# Substitutions in a nanobody directed at a plasmid stabilization protein

A tyrosine on a short N-terminal strand marks this site on a plasmid stabilization protein from Verrucomicrobiae, and alanine-rich helical surfaces make up much of the rest. Every structure and binding effect described here was computed, and none was measured.

Target sequence (possibly one domain of the protein): MTYEFHPAAEQEYADAAHWYEDQVEGLGGRFAAAIGQAVMSILKEPGRFQHLGDGLRVFRLNRWPYKLYYGYDQGGSHIRIVCVMHQKRQPEYWMERLRR

Starting nanobody: QVQLQESGGGLVQAGGSLRLSCAASGRTLILQAMGWFRQAPGKEREFVATIELGDGRTYYTDSVKGRFTISRDNAKNTVYLQMNSLKPDDTAVYYCAAMLIAPDDPDYAELYNYWGQGTQVTVSS

Co-folded model of the target and the binder:
Amino acid sequence: MTYEFHPAAEQEYADAAHWYEDQVEGLGGRFAAAIGQAVMSILKEPGRFQHLGDGLRVFRLNRWPYKLYYGYDQGGSHIRIVCVMHQKRQPEYWMERLRR
Amino acid sequence: QVQLQESGGGLVQAGGSLRLSCAASGRTLILQAMGWFRQAPGKEREFVATIELGDGRTYYTDSVKGRFTISRDNAKNTVYLQMNSLKPDDTAVYYCAAMLIAPDDPDYAELYNYWGQGTQVTVSS
């Protein structure tokens, strides 16, 4: 099982981690660890989390106001993280990422 | 978002030592592990060692255990590979690599999201 971040999703992830670190020293690192653990959970059981249709799924972080949207074809061997989204945002801005 | 720069390669006689460094720059907070792969002429790239940046857990391929030590300096965003008792078979380009997760089996190159350009290590008889 392999994975990748869409370039824009990776930028969102890095921006959020940096923002948290600017608020409180060490907080960005804790956020990054939570995202890494979420990706590990997805890789272990990619079909476990809520299916939104057409292979798109969502993982909701418990202690952080963020969601991971990812693509996974059932029975496949690759995960594509398409968005690291703050829970107060709407999904329209990243829908074009699903084509690539 | 992250750039990796290796240094410390060179020519050394068998039995000698070298210390490789890999400095990460850019948005390094997202990195969970960093490590080293190597590629000898005409061979596939192979895993050497990885260290988890959070808790410092280390992983080594069998052929380097007891001779190579991976370590980190989180304040400098740098990892090191101390290579002792070098053998001609250790001759290769050594690549630094970094990934966004800390898996139990970190020896698959496909898991690493960022790669350096490599540094040559040549061990002569």

Residues are numbered sequentially along each chain, not by an antibody scheme. In the starting model, the nanobody's CDR1 lay along the target helix carrying Tyr13, Ala14 and Asp15, while CDR3 covered Tyr3 and Phe5 on the strand and reached the helix carrying Met40. All substitutions were in the nanobody. Each mutant was made from the reference, meaning the best design up to that point, and compared with it.

1. L29S replaced a CDR1 leucine that rested against the target's Ala17 and Glu21. Predicted binding was weaker, and the starting design remained the reference. The mutant could not be placed reliably on the target, so its contacts are unknown. A small, polar serine probably cannot cover the helix surface as leucine did.

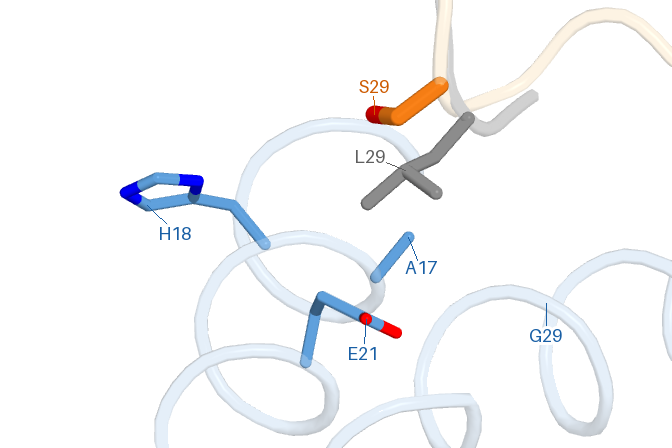
L29S near Ala17, His18, Glu21 and Gly29, with the old side chain in gray, the new one in orange and target residues in blue. Here and below, any dashes link polar atoms that lie close in one sampled model; the text goes by what most predictions agree on, which may be fewer bonds.

2. R27L + L100F + L111E altered both loops. In CDR1, Arg27 had touched the target's Ala14 and formed a salt bridge with Asp15; in CDR3, Leu100 had met Phe5 and Leu111 had met Tyr3. The combination was predicted to impair binding severely and was dropped. No dependable model of the complex emerged. The loss of an ion pair, a bulkier group by Phe5 and a charge by Tyr3 are all plausible causes, but they cannot be separated.

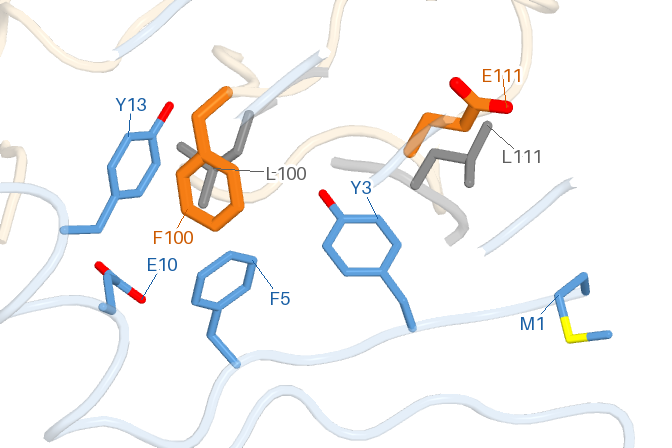
L100F and L111E with target residues Met1, Tyr3, Phe5, Glu10 and Tyr13.

3. R27Y + I30L + Y114W again changed the partner of the target's Asp15, along with CDR1 Ile30, which lay against Tyr13 and Ala14, and CDR3 Tyr114, which was hydrogen-bonded to Glu10. This mutant was a much poorer predicted binder, and the reference stood. Its position on the target was also uncertain. Both mutants lacking Arg27 had fared badly, which suggests that the salt bridge mattered, though each carried other substitutions. Here the hydroxyl of Tyr114 and the β-branch of Ile30 had gone too.

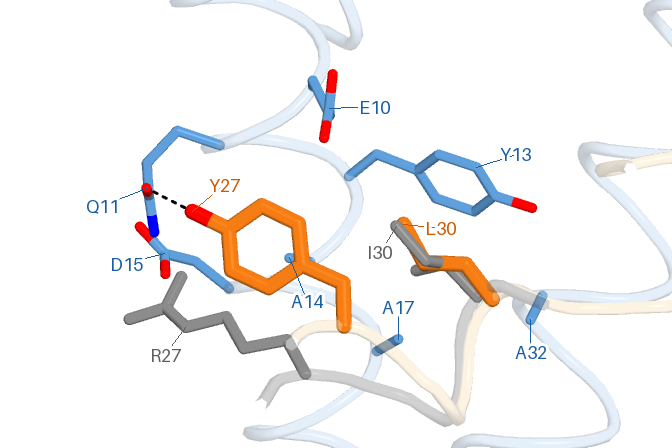
R27Y and I30L beside the target's Glu10, Tyr13, Ala14, Asp15 and Ala17.

4. L111Y exchanged the CDR3 leucine that touched the target's Tyr3 for an aromatic residue. The substitution was predicted to improve binding, and the mutant became the reference. Tyr111 kept the Tyr3 contact, reached Leu43 and hydrogen-bonded to the backbone of Met1, while the nanobody's Glu110 came against Thr2. The gain probably arose because tyrosine offers both a broad nonpolar face and a hydrogen-bonding group, which leucine lacks.

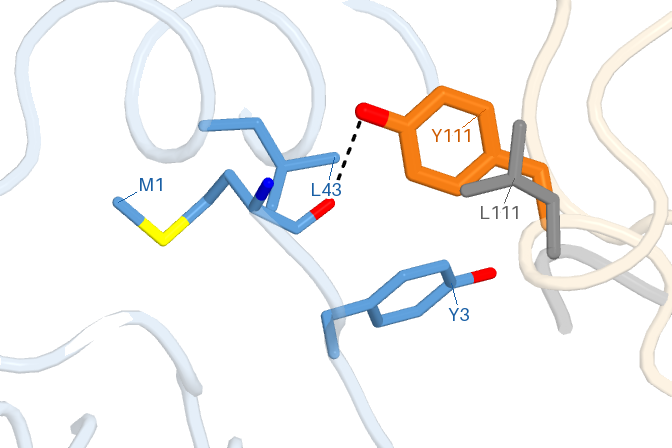
L111Y with the target's Met1, Tyr3 and Leu43.

5. D104Y + Y111N + N113R lay entirely within CDR3. Asp104 had formed a salt bridge with the target's Lys44, Tyr111 had engaged Met1, Tyr3 and Leu43, and Asn113 had hydrogen-bonded to Tyr3. Predicted binding was stronger, so all three were carried forward. Tyr104 now covered the hydrophobic patch of Met1, Met40 and Leu43, Asn111 stayed against Tyr3, and Arg113 made a salt bridge with Glu10. Elsewhere in the nanobody, Gln32 gained a hydrogen bond to Tyr13, and Ile101 touched Phe5 and bonded to Tyr3 through its backbone. The covered patch and new ion pair may have outweighed the lost contacts, but no one substitution can be credited.

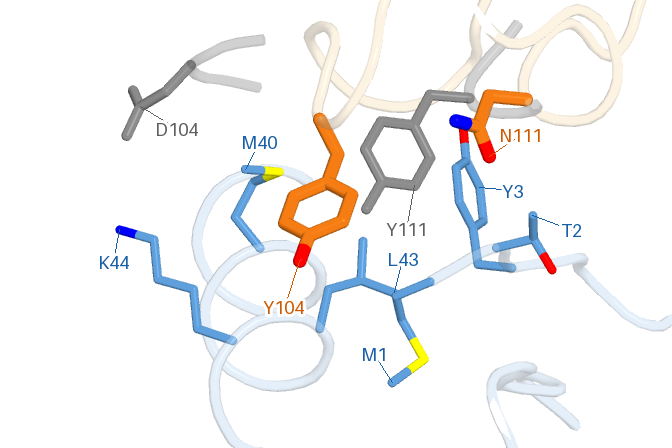
Y111N and D104Y among target residues Met1, Thr2, Tyr3, Met40, Leu43 and Lys44.

6. Y104H put a smaller, more polar ring where the CDR3 tyrosine had met the target's Met1, Met40 and Leu43. Predicted binding was essentially unchanged, and Tyr104 was retained. His104 touched the same residues and added a hydrogen bond to the Met1 backbone. Either ring seemed able to cover the patch, and the extra bond brought no evident benefit.

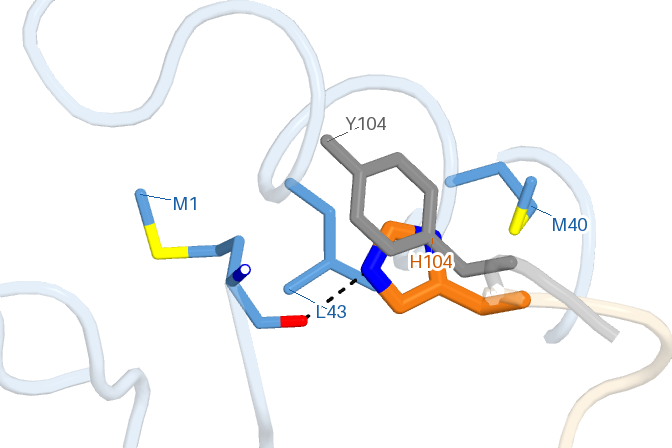
Y104H against the target's Met1, Met40 and Leu43.

7. Y108E introduced a negative charge in place of a CDR3 tyrosine that leaned on the target's Thr2. The mutant was about as good a predicted binder as the reference, which was kept. Glu108 only grazed Thr2, so the ring's contact there had probably contributed little.

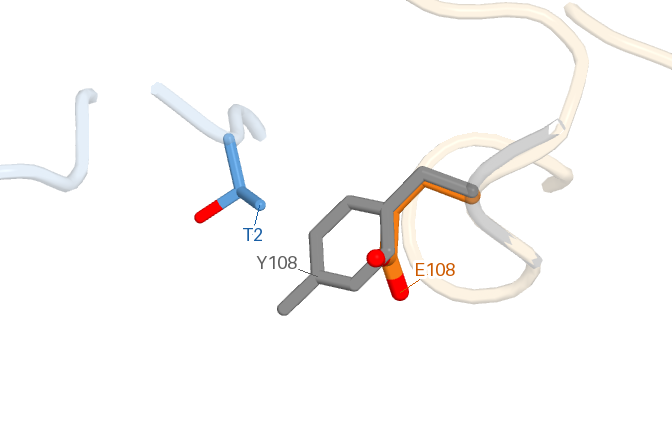
Y108E next to the target's Thr2.

8. I101G + A102G removed adjacent side chains from CDR3. Ile101 had contacted the target's Tyr3, Phe5, Gly36, Val39 and Met40, with a backbone hydrogen bond to Tyr3, whereas Ala102 had just brushed Met40. The pair was predicted to boost binding and was adopted. Gly101 preserved the backbone bond but lost the isoleucine's packing, and Gly102 lay only lightly against Tyr3, Gly36 and Met40. New contacts appeared from the nanobody's Leu29 to Gly28, Gln32 to Gly36 and Tyr104 to Lys44. The contacts do not readily explain a gain after so much packing was lost. Perhaps the glycines relieved crowding or backbone strain and let the loops settle, but neither was tested alone.

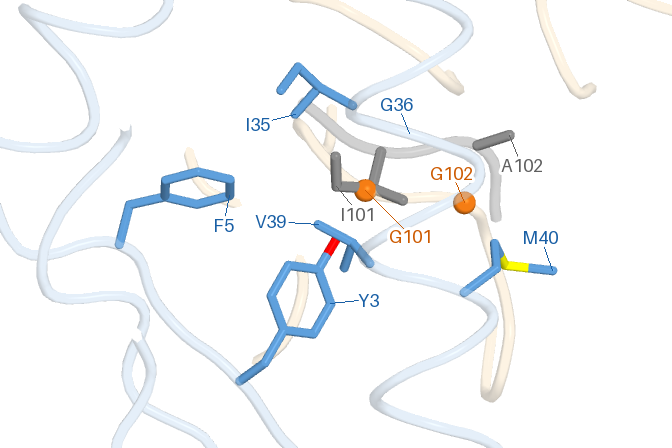
I101G and A102G facing the target's Tyr3, Phe5, Gly36, Val39 and Met40.

9. M99Q changed a CDR3 methionine that had made only marginal contact with the target's Tyr3. The mutant was a better predicted binder and took over as the reference. Gln99 hydrogen-bonded to Tyr3, although the nanobody's Tyr104 lost its contact with Lys44, and Tyr108 its packing with Thr2. An amide of similar reach to methionine apparently turned a near miss into a useful polar interaction.

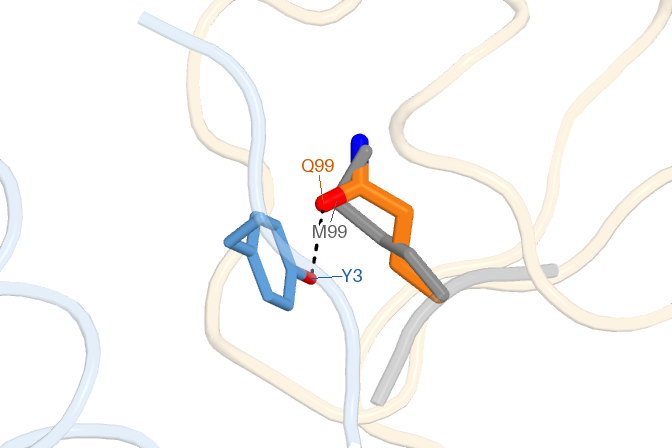
M99Q beside the target's Tyr3.

10. I30V + Q32N shortened two CDR1 side chains. Ile30 had rested on the target's Tyr13 and Ala14, with its backbone bonded to Tyr13, and Gln32 had touched Gly36. Together the substitutions were predicted to diminish binding, and neither was kept. Val30 retained the isoleucine's partners, and Asn32 hydrogen-bonded to Tyr13 and the Ala32 backbone instead of meeting Gly36. In CDR3, Leu100 gained packing with Tyr13 while Tyr104 lost Met40. Shorter side chains may have filled the interface less well despite the new bonds, but the contacts single out no cause.

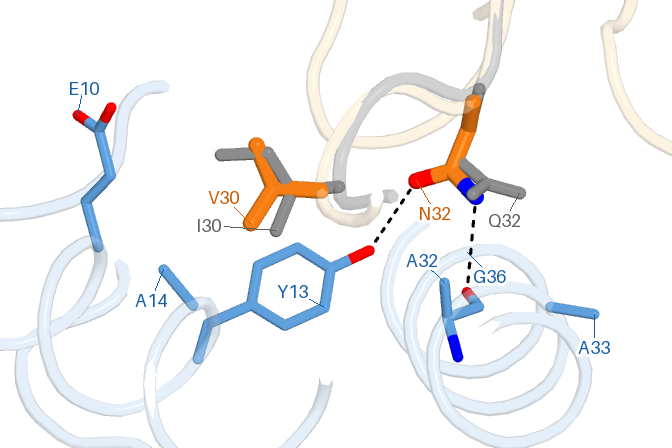
I30V and Q32N with target residues Tyr13, Ala14, Ala32 and Gly36.

11. Q99L placed a branched hydrocarbon where the CDR3 glutamine had hydrogen-bonded to the target's Tyr3. Predicted binding weakened, so Gln99 stayed. Leu99 scarcely reached Tyr3, and the nanobody's Tyr104 lost Met40. New contacts from Gln32 to Tyr13, Tyr104 to Lys44 and Tyr108 to Met1 did not compensate. Since methionine and leucine both fell short of glutamine, the hydrogen bond was the likely advantage.

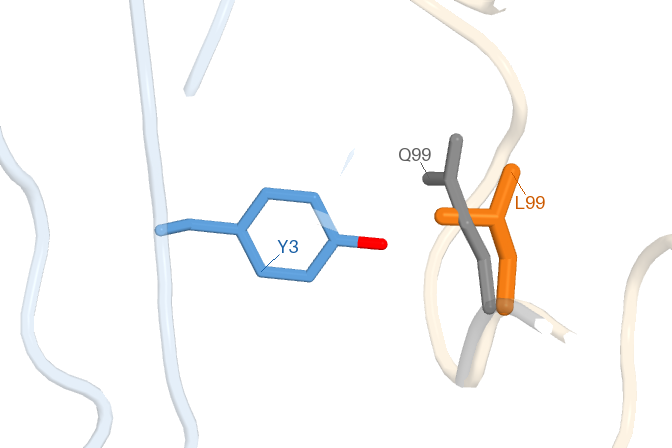
Q99L alongside the target's Tyr3.

12. L100R brought a positive charge to a CDR3 position where leucine had nestled against the target's Phe5 and Glu10, its backbone bonded to Tyr13. The substitution was predicted to impair binding greatly and was rejected. Yet Arg100 kept those contacts and added a salt bridge with Glu10. The nanobody's Ile30 also gained Glu10, and Tyr104 traded Met1 for Lys44. These changes hardly account for so large a loss. Partly burying a long, charged side chain beside Phe5 may have been costly, especially as Arg113 already paired with Glu10 in the reference.

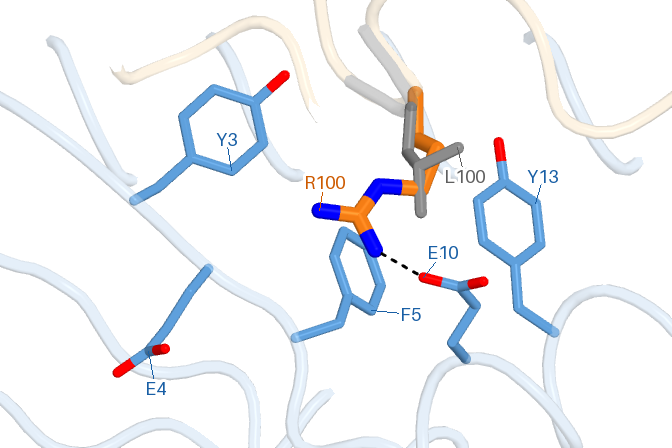
L100R near the target's Tyr3, Phe5, Glu10 and Tyr13.

13. N111L restored the starting residue at this CDR3 position. Asn111 had by now come to hydrogen-bond to the backbone of the target's Met1 and Tyr3 while touching Thr2 and Tyr3. The mutant was a far poorer predicted binder, and the asparagine was retained. Leu111 still lay against Thr2 and Tyr3, but the backbone bonds vanished, as did the bond from the nanobody's Gln99 to Tyr3. Leucine had now lost to both tyrosine and asparagine, suggesting that the exposed main chain at the target's N terminus needed a polar partner.

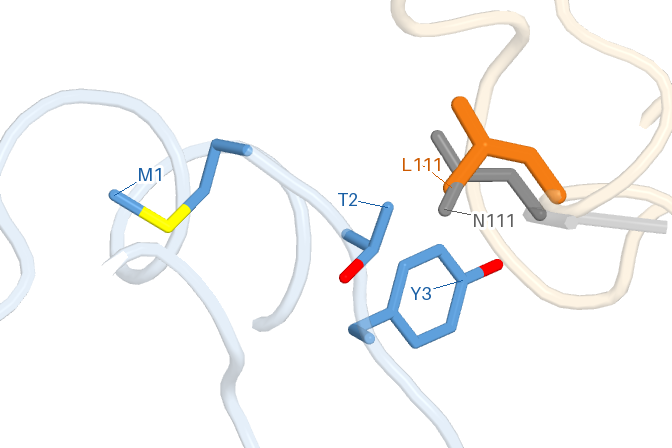
N111L with the target's Met1, Thr2 and Tyr3.

14. Y108L replaced the CDR3 tyrosine, which at this stage only skimmed the target's Met1 and Thr2. No appreciable change in binding was predicted, and the reference held. Leu108 made the same faint contacts. With aromatic, acidic and aliphatic residues all tolerated, this position appeared peripheral.

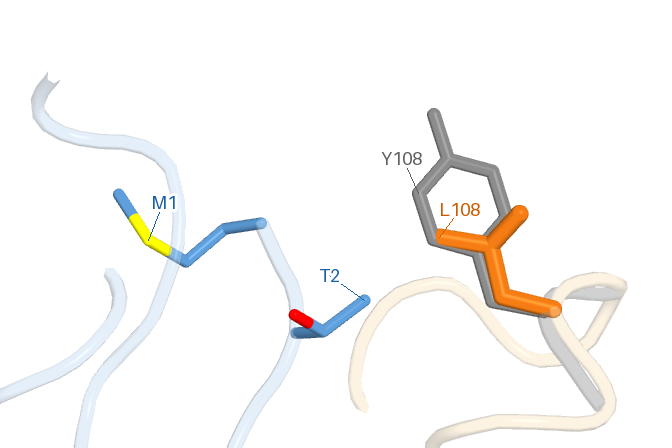
Y108L close to the target's Met1 and Thr2.

15. E52N neutralized a CDR2 glutamate that had no consistent contact with the target. Predicted binding stayed about the same, and the substitution was not taken up. Asn52 likewise found no steady partner, so the position probably lay outside the interface.

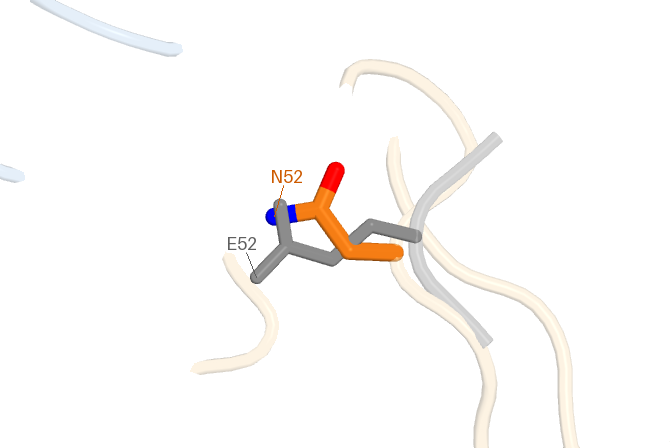
E52N, with no target residue near enough to be drawn.

16. D105E lengthened a CDR3 aspartate that had lightly touched the target's Met1. The mutant was neither a better nor a poorer predicted binder, leaving the reference in place. Glu105 reached the Met1 backbone and formed a hydrogen bond. As with His104, an additional bond to that terminal residue seemed to be worth little, perhaps because water competes well there.

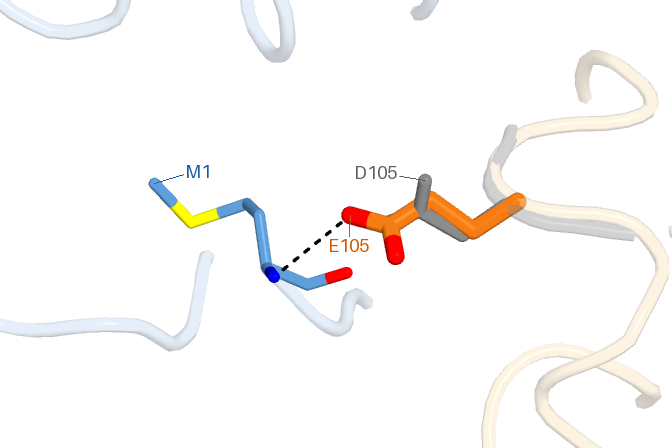
D105E beside the target's Met1.

The best design overall was mutant 9, which differed from the start by M99Q + I101G + A102G + D104Y + L111N + N113R, all in CDR3. Its predicted binding was much stronger than that of the starting nanobody, and its interface was modelled with confidence.

Final nanobody: QVQLQESGGGLVQAGGSLRLSCAASGRTLILQAMGWFRQAPGKEREFVATIELGDGRTYYTDSVKGRFTISRDNAKNTVYLQMNSLKPDDTAVYYCAAQLGGPYDPDYAENYRYWGQGTQVTVSS

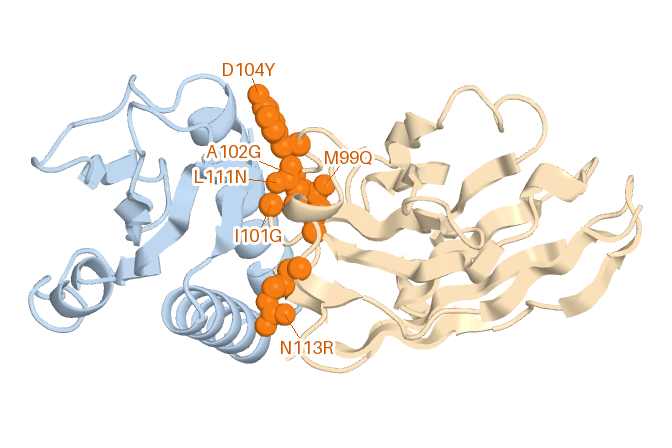
The whole final complex, with the target in pale blue, the nanobody in pale orange and the side chains that differ from the start as orange spheres.

Against this target, the predictions favored polar partners for the N-terminal strand, with nonpolar or aromatic cover beside it. The clearest preferences were for the nanobody's Gln99, bonded to the target's Tyr3, for Asn111, bonded to the Met1 and Tyr3 backbone, and for Leu100 against Phe5. Glycines at 101 and 102 were favored as a pair. A tyrosine or histidine ring at 104 suited the Met1, Met40 and Leu43 patch, and Arg113 and Tyr114 engaged Glu10, although their individual contributions were not isolated.

In CDR1, the predictions favored keeping Leu29 over the target's Ala17 and Glu21. On evidence from combined substitutions only, they also favored Arg27 opposite Asp15, Ile30 against Tyr13 and Ala14, and Gln32 by Gly36. Nanobody positions 52, 105 and 108 were indifferent to the substitutions tried. The predictions argued against serine at 29, leucine at 99 or 111, and above all at 100 an arginine, even though it gained a salt bridge.